Design review of a minibinder against a bacterial four helix bundle protein

The target is a bacterial four helix bundle protein with this sequence: MIELYRHTKAMPVDERFGLTSQMRRAAVSAASNIVEGCARESEGDYLRFLGIAFASAKELEYQISVAVRLGYFSGTAADVLSAKSNESSRVLRGLVRSLRDK

The starting design is a 77-residue minibinder: MKGISDETVRLLFSLIYIFISIAVELLAKEDEEAAKRASKLEELIELFLSEDNPLEDVPELLEEVREFVEIFREASQ

This is the structural model for those sequences.
């Protein structure tokens, strides 16, 4: 049995709960701002909401990287979450640039 | 926003799908109702993206996403 695992398990549960809650809120915030952008009537407001969604996606990407480094996820789950967060931020960035540049 | 191309609408829903998928991955096991609703929404988005896209379905699909977001916000309380 690896001694490192015991040190990791000694971390405060409230810190683990707080970071997971933050990650869920960031993912939901990104989706919510895309929906709000679609409901807007002006292109300026639409792009503003997509910018907020992109900021949420970057925040989520960072929070997932922290959770992975702290050992909250392991194996396949860490890889899946990292890949999805990277893809979503990359696609969203491209969409914002496309709408501005035509 | 009005005037959004069909291609852009598809990209928006594929992004929503990815974020919902992330949120589901982070769910606690006891949050069974949220997981059930997320699975239904993912299925609806997949169907929308896989078919000839009738834009008249977009308002209803957006409302489904909005309802999902509200459930997750309440669960975060």
């Amino acid at each position: 049995m690896i001694e490192l695992y015991r040190h990791t398990k000694a971390m405060p549960v409230d810190e683990r709960f707080g970071l997971t809650s933050q990650m869920r809120r960031a993912a939901v915030s990104a989706a919510s701002n895309i929906v709000e952008g679609c409901a807007r009537e002006s292109e300026g407001d639409y792009l503003r909401f997509l910018g907020i969604a992109f900021a949420s996606a970057k925040e989520l990407e960072y929070q997932i990287s922290v959770a992975v480094r702290l050992g909250y996820f392991s194996g396949t789950a860490a890889d899946v979450l990292s890949a999805k967060s990277n893809e979503s931020s990359r696609v969203l960035r491209g969409l914002v640039r496309s709408l501005r540049d035509k | 926003m009005k005037g959004i191309s069909d291609e852009t609408v598809r990209l928006l829903f594929s992004l929503i799908y990815i974020f919902i998928s992330i949120a589901v991955e982070l769910l606690a096991k006891e949050d069974e109702e949220a997981a059930k609703r997320a699975s239904k929404l993912e299925e609806l988005i997949e169907l929308f993206l896989s078919e000839d896209n009738p834009l008249e379905d977009v308002p209803e699909l957006l409302e489904e996403v909005r309802e999902f977001v509200e459930i997750f916000r309440e669960a975060s309380q």

All interfaces described here are computer models, and the effects on binding are predicted from them, not measured.

Variant 1 changes the binder's F to I at position 19, S to E at 21, I to M at 22 and V to I at 69. Predicted binding is about the same, so the starting design remains the running best. In the binder's first helix, F19 reaches target A27, A30, A31, I34, A57, L60 and S88, whereas I19 keeps only A30 and A31. Binder E21 adds a salt bridge to target K84, M22 loses target A27, and I69 shifts from target V28 and S32 to A31. Gains and losses may cancel.

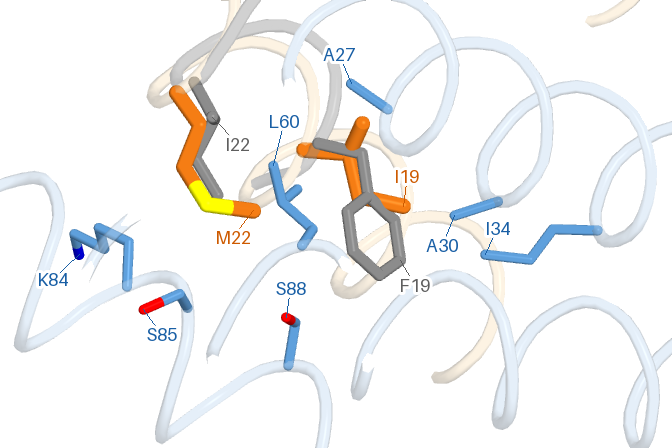
F to I at position 19 and I to M at 22 near target A30, L60 and K84, with old side chains gray, new ones orange and target residues blue. Throughout, dashed lines are the polar contacts of just the one model drawn; some don't hold up in repeat predictions, and the text doesn't count them.

Variant 2, I to Y at position 18 and F to L at 19, is predicted to bind more weakly. Binder Y18 stays against target K84 and E87 but loses S88, and L19 reaches only target A30 and A31. Leucine probably fills this hydrophobic patch less well than a ring, although variant 1 absorbed a similar loss.

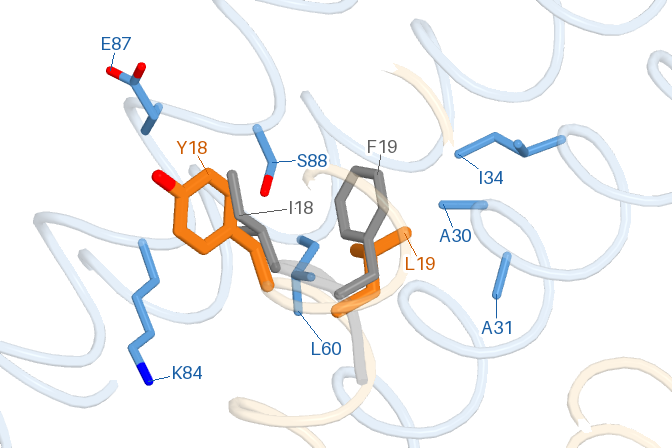
I to Y at position 18 and F to L at 19, with target A30, A31, K84 and E87.

Variant 3 pairs L to V at position 15 with L to F at 26 and is predicted to impair binding. The shorter binder V15 holds target I34, V91 and L92 but no longer reaches S88. Binder F26 meets the same target M23, R24 and F73 as leucine, so its bulk finds no new partner. Either change could be responsible.

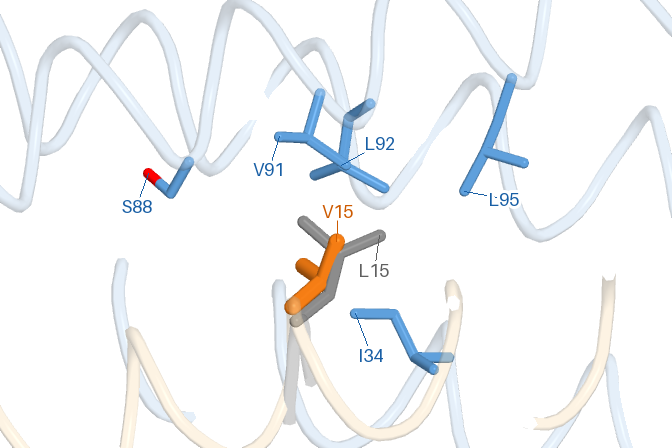
L to V at position 15, with target I34, S88, V91 and L92.

Variant 4 combines L to F at position 15, F to Y at 19, E to V at 25 and R to K at 66. It is predicted to bind far more weakly. Binder F15 loses target S88, while Y19 hydrogen bonds to that serine but leaves target A27, A31, I34 and A57. Binder V25 keeps target L81, and K66 trades a salt bridge with target E36 for contact with V35. The neighbouring rings may crowd each other, but no change is isolated.

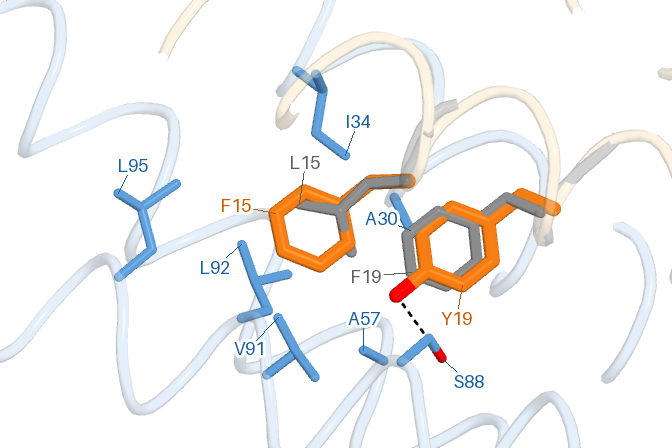
L to F at position 15 and F to Y at 19, with target A30, I34, S88 and L92.

In variant 5, I to L at position 45 and S to K at 50 are predicted to be harmless, and are not carried forward. Both sit in the binder's second helix, without lasting target contact before or after. Elsewhere, the salt bridge from binder R66 to target E36 disappears at no evident net cost.

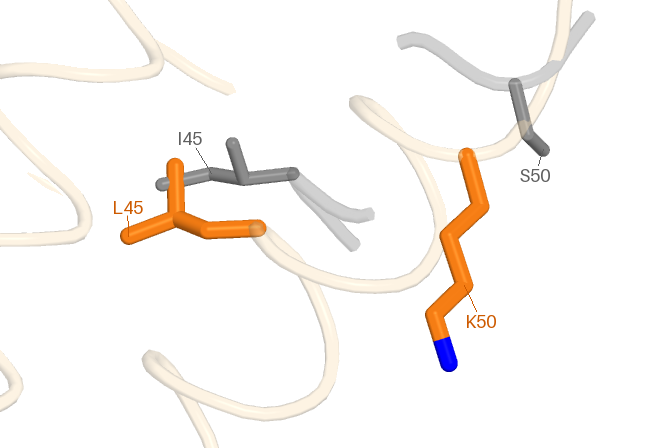
I to L at position 45 and S to K at 50, with no target residue near enough to draw.

Variant 6 changes L to K at position 11 and V to Y at 69, a pair predicted to be harmful. Binder L11 rests against target L95, which K11 only grazes. In the third helix, binder Y69 keeps valine's partners, target V28 and S32. Replacing hydrophobic packing with a charge is a plausible cause, though tyrosine's size may also matter.

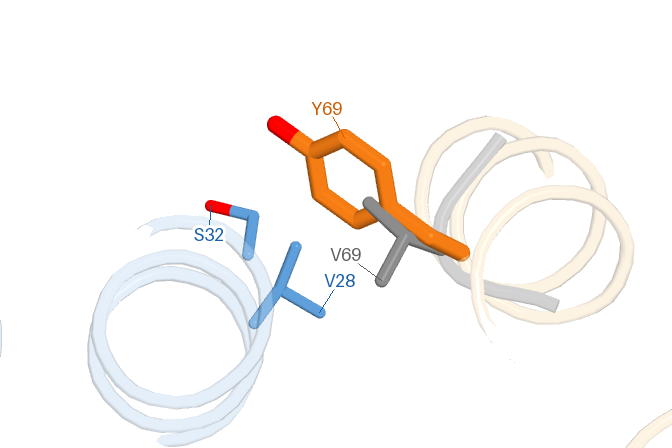
V to Y at position 69, with target V28 and S32.

With F to L at position 19 and S to A at 21, variant 7 is predicted to bind more weakly. Binder A21 still touches target K84, while L19 again retreats to target A30 and A31. Both leucine variants fare poorly, suggesting that a smaller residue at 19 carries a cost unless other changes offset it.

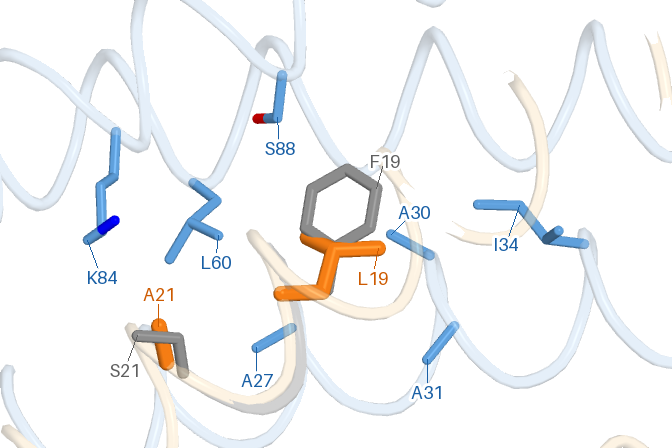
F to L at position 19 and S to A at 21, with target A30, A31, L60 and K84.

Variant 8 changes I to M at position 22 and A to E at 35. It is predicted to bind more tightly and becomes the running best. Binder M22 keeps target L60, L81, K84 and S85 and gives up A27, while nearby binder L26 gains target L81. Binder position 35, in the second helix, has no stable partner either way. Flexible methionine may fit better than branched isoleucine, but it also appeared in the neutral variant 1, and E35 could help indirectly.

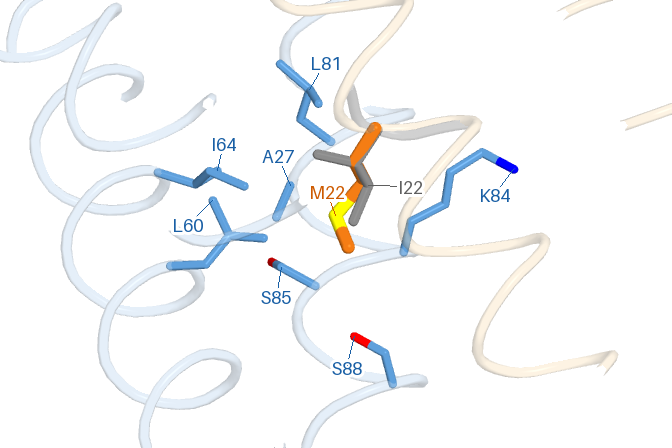
I to M at position 22, with target A27, L60, L81, K84 and S85.

Variant 9, L to R at position 11 and L to V at 15, is predicted to impair binding. Binder L11 now lies against target V91 and L95, and arginine keeps only L95. Binder V15 again falls short of target S88. Together with variants 3, 4 and 6, this suggests that leucine suits both positions on this largely nonpolar surface.

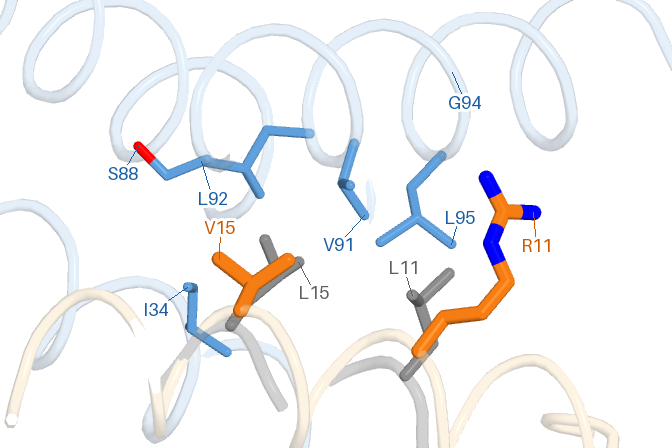
L to R at position 11 and L to V at 15, with target S88, V91, L92 and L95.

Variant 10 changes L to A at position 26 and R to L at 73, and is predicted to be very harmful. Binder L26 nestles among target M23, R24, F73 and L81, with a backbone hydrogen bond to R24; alanine retains only M23. At binder position 73, a hydrogen bond to target S32 gives way to packing against V28. An emptied hydrophobic pocket seems the likelier cause, though the changes are not separated.

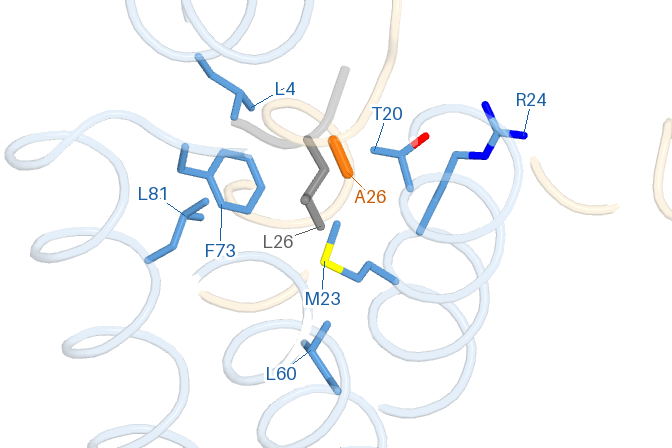
L to A at position 26, with target M23, R24, F73 and L81.

In variant 11, L to M at position 12 and E to V at 25 leave predicted binding about level, and neither is kept. Binder M12 holds target I34, C38 and Y46 but loses L50 and L95. Binder V25 keeps target L81 and adds A77, which may compensate.

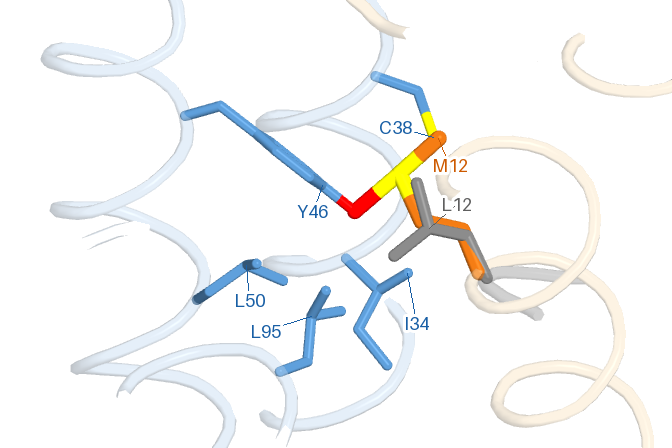
L to M at position 12, with target I34, C38, Y46, L50 and L95.

Variant 12 changes L to F at position 12 and L to I at 26. The design is predicted to bind far more weakly. Binder F12 loses target I34 and Y46, and I26 loses target F73, L81 and the backbone hydrogen bond to R24. Both replacements are hydrophobic, so the problem is probably shape: a rigid ring, or a branch next to the backbone, may not fit where leucine does.

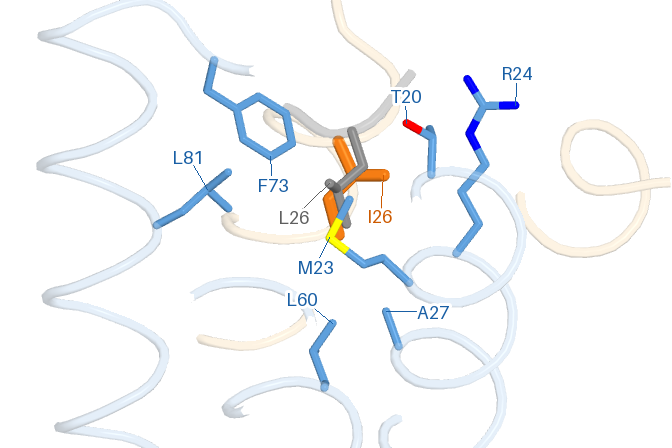
L to I at position 26, with target M23, R24, F73 and L81.

Variant 13, E to P at position 30 and L to V at 62, is predicted to improve binding and becomes the running best. Proline removes the salt bridge from binder E30 to target R24, and V62 in the binder's third helix keeps target V35 but loses C38. Elsewhere, binder I16, F19 and A28 gain target V35, A31 and F17, respectively. The changed residues' own contacts do not explain the gain; proline may stiffen its loop and adjust how the first helix sits.

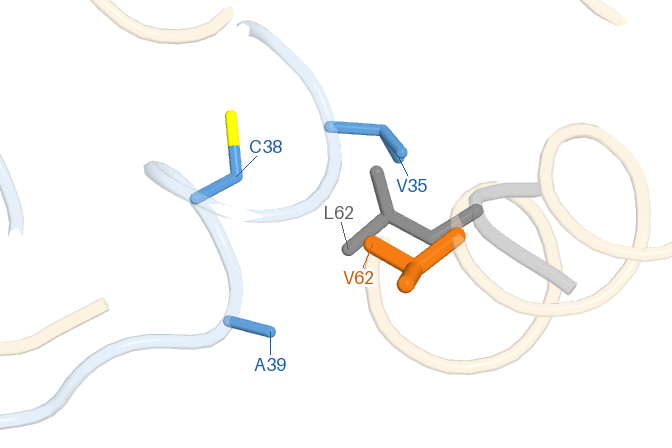
L to V at position 62, with target V35, C38 and A39.

Variant 14 changes F to Y at position 19, A to P at 28, V to L at 58 and A to F at 75. It is predicted to bind more tightly, and all four changes enter the running best. Binder Y19 keeps phenylalanine's partners except target L92 and adds a hydrogen bond to S88. Binder P28 touches target F17 as alanine did, L58 now brushes target C38, and position 75 still has no persistent contact. Unlike in variant 4, tyrosine makes its polar bond while staying broadly packed, perhaps helped by leucine remaining at 15. That may contribute, but the credit belongs to the set.

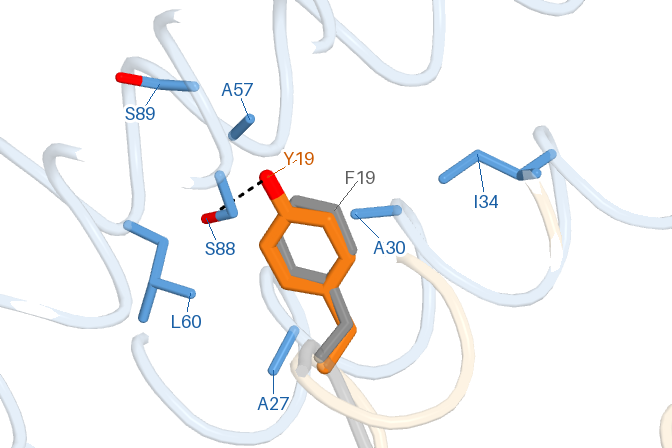
F to Y at position 19, with target A27, I34, A57, L60 and S88.

For variant 15, M to F at position 22 and R to K at 66 are predicted to be harmful. Binder F22 keeps methionine's partners and adds target I64. Binder K66 preserves the salt bridge to target E36 and avoids arginine's closeness to the like-charged target R40. These local contacts look favorable and do not explain the result. The ring may shift the helix, since binder L11, L12 and F13 lose target V91, Y46 and V35, respectively.

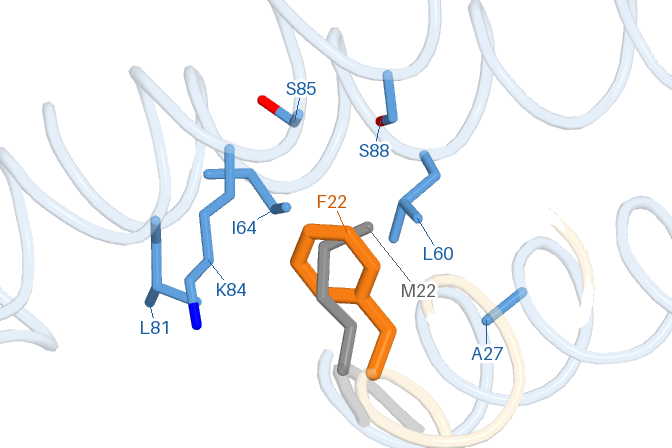
M to F at position 22, with target L60, I64, L81 and S85.

Variant 16 changes K to S at position 2 and S to D at 76, near the binder's two ends, and is predicted to bind more weakly. Position 2 only skims target E41 in either form. Binder S76 hardly reaches target R24, whereas D76 forms a salt bridge with it, hydrogen bonds to target S21 and touches R25. However, binder F13, I16 and Y19 lose target V35, A31 and A27, respectively, so the new polar contacts may come at the expense of central packing.

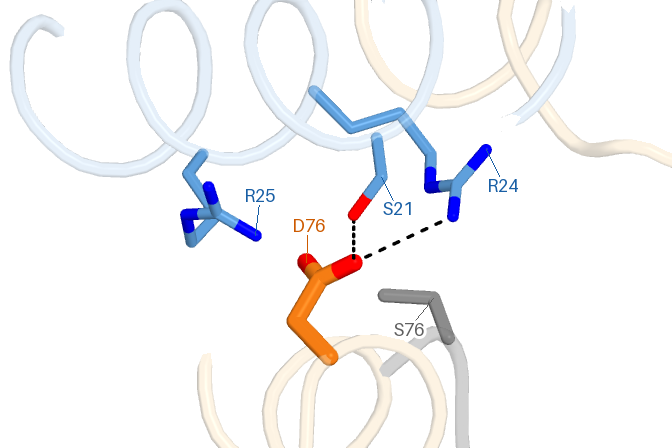
S to D at position 76, with target S21, R24 and R25 and the old binder overlaid on the new pose.

Variant 17, M to S at position 1 and S to D at 76, is predicted to impair binding. Serine gives up binder M1's contacts with target R40 and Y46. Binder D76 again pairs with target R24 and touches R25, while binder I16 again loses target A31. Aspartate is the shared suspect in these two variants, though it is never tested alone.

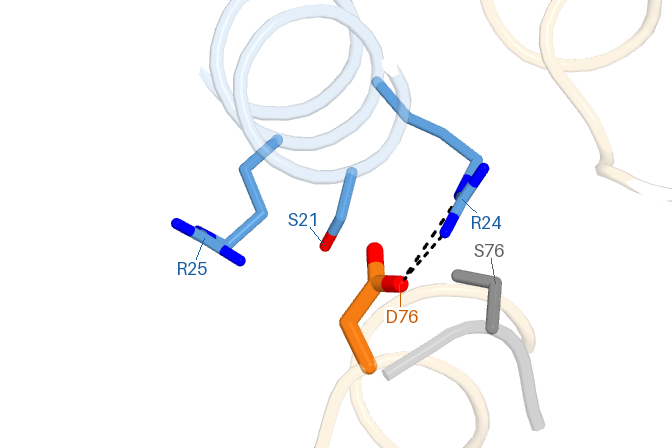
S to D at position 76, with target S21, R24 and R25.

The overall best is variant 14, which has a confidently modelled interface and is predicted to bind far more tightly than the start. It carries I to M at position 22, A to E at 35, E to P at 30, L to V at 62, F to Y at 19, A to P at 28, V to L at 58 and A to F at 75.

Its sequence is: MKGISDETVRLLFSLIYIYISMAVELLPKPDEEAEKRASKLEELIELFLSEDNPLEDLPELVEEVREFVEIFREFSQ

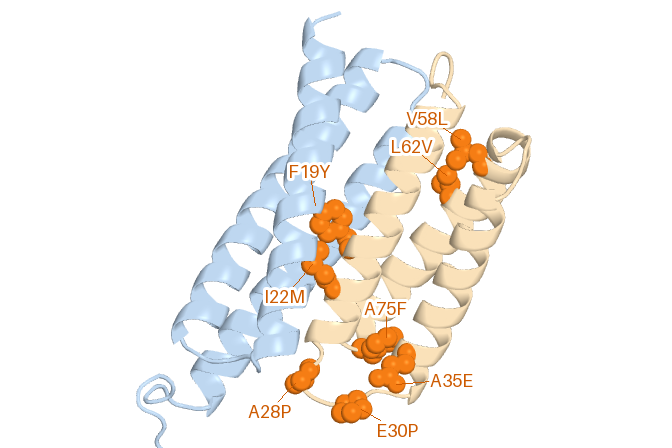
The final complex, with the target pale blue, the binder pale orange and side chains that differ from the start as orange spheres.

The predictions favor a binder whose first helix lays closely fitting hydrophobic side chains along the target, although every variant combines changes, so preferences at single positions are inferred. Binder position 19 favors an aromatic ring spanning target A27, A30, A31, I34, A57 and L60, with tyrosine attractive when it can bond to target S88 and stay packed. Leucine suits binder positions 11, 12 and 15, against the target surface around I34, Y46, V91 and L95, and position 26, among target M23, R24, F73 and L81. Methionine suits position 22 and appears tolerated at 12.

Around that core, the favored design has prolines at loop positions 28 and 30, and valines at 62, 65 and 69 covering target V35, V28 and S32. Polar residues line the edge, with binder S21 and E25 meeting target K84, and binder R66 meeting target E36. The predictions argue against positive charge at binder position 11, phenylalanine at 12, 15 or 22, valine at 15, leucine at 19, aspartate at 76 and any tested replacement of leucine at 26. An added salt bridge does not reliably improve predicted binding, so the hydrophobic fit comes first.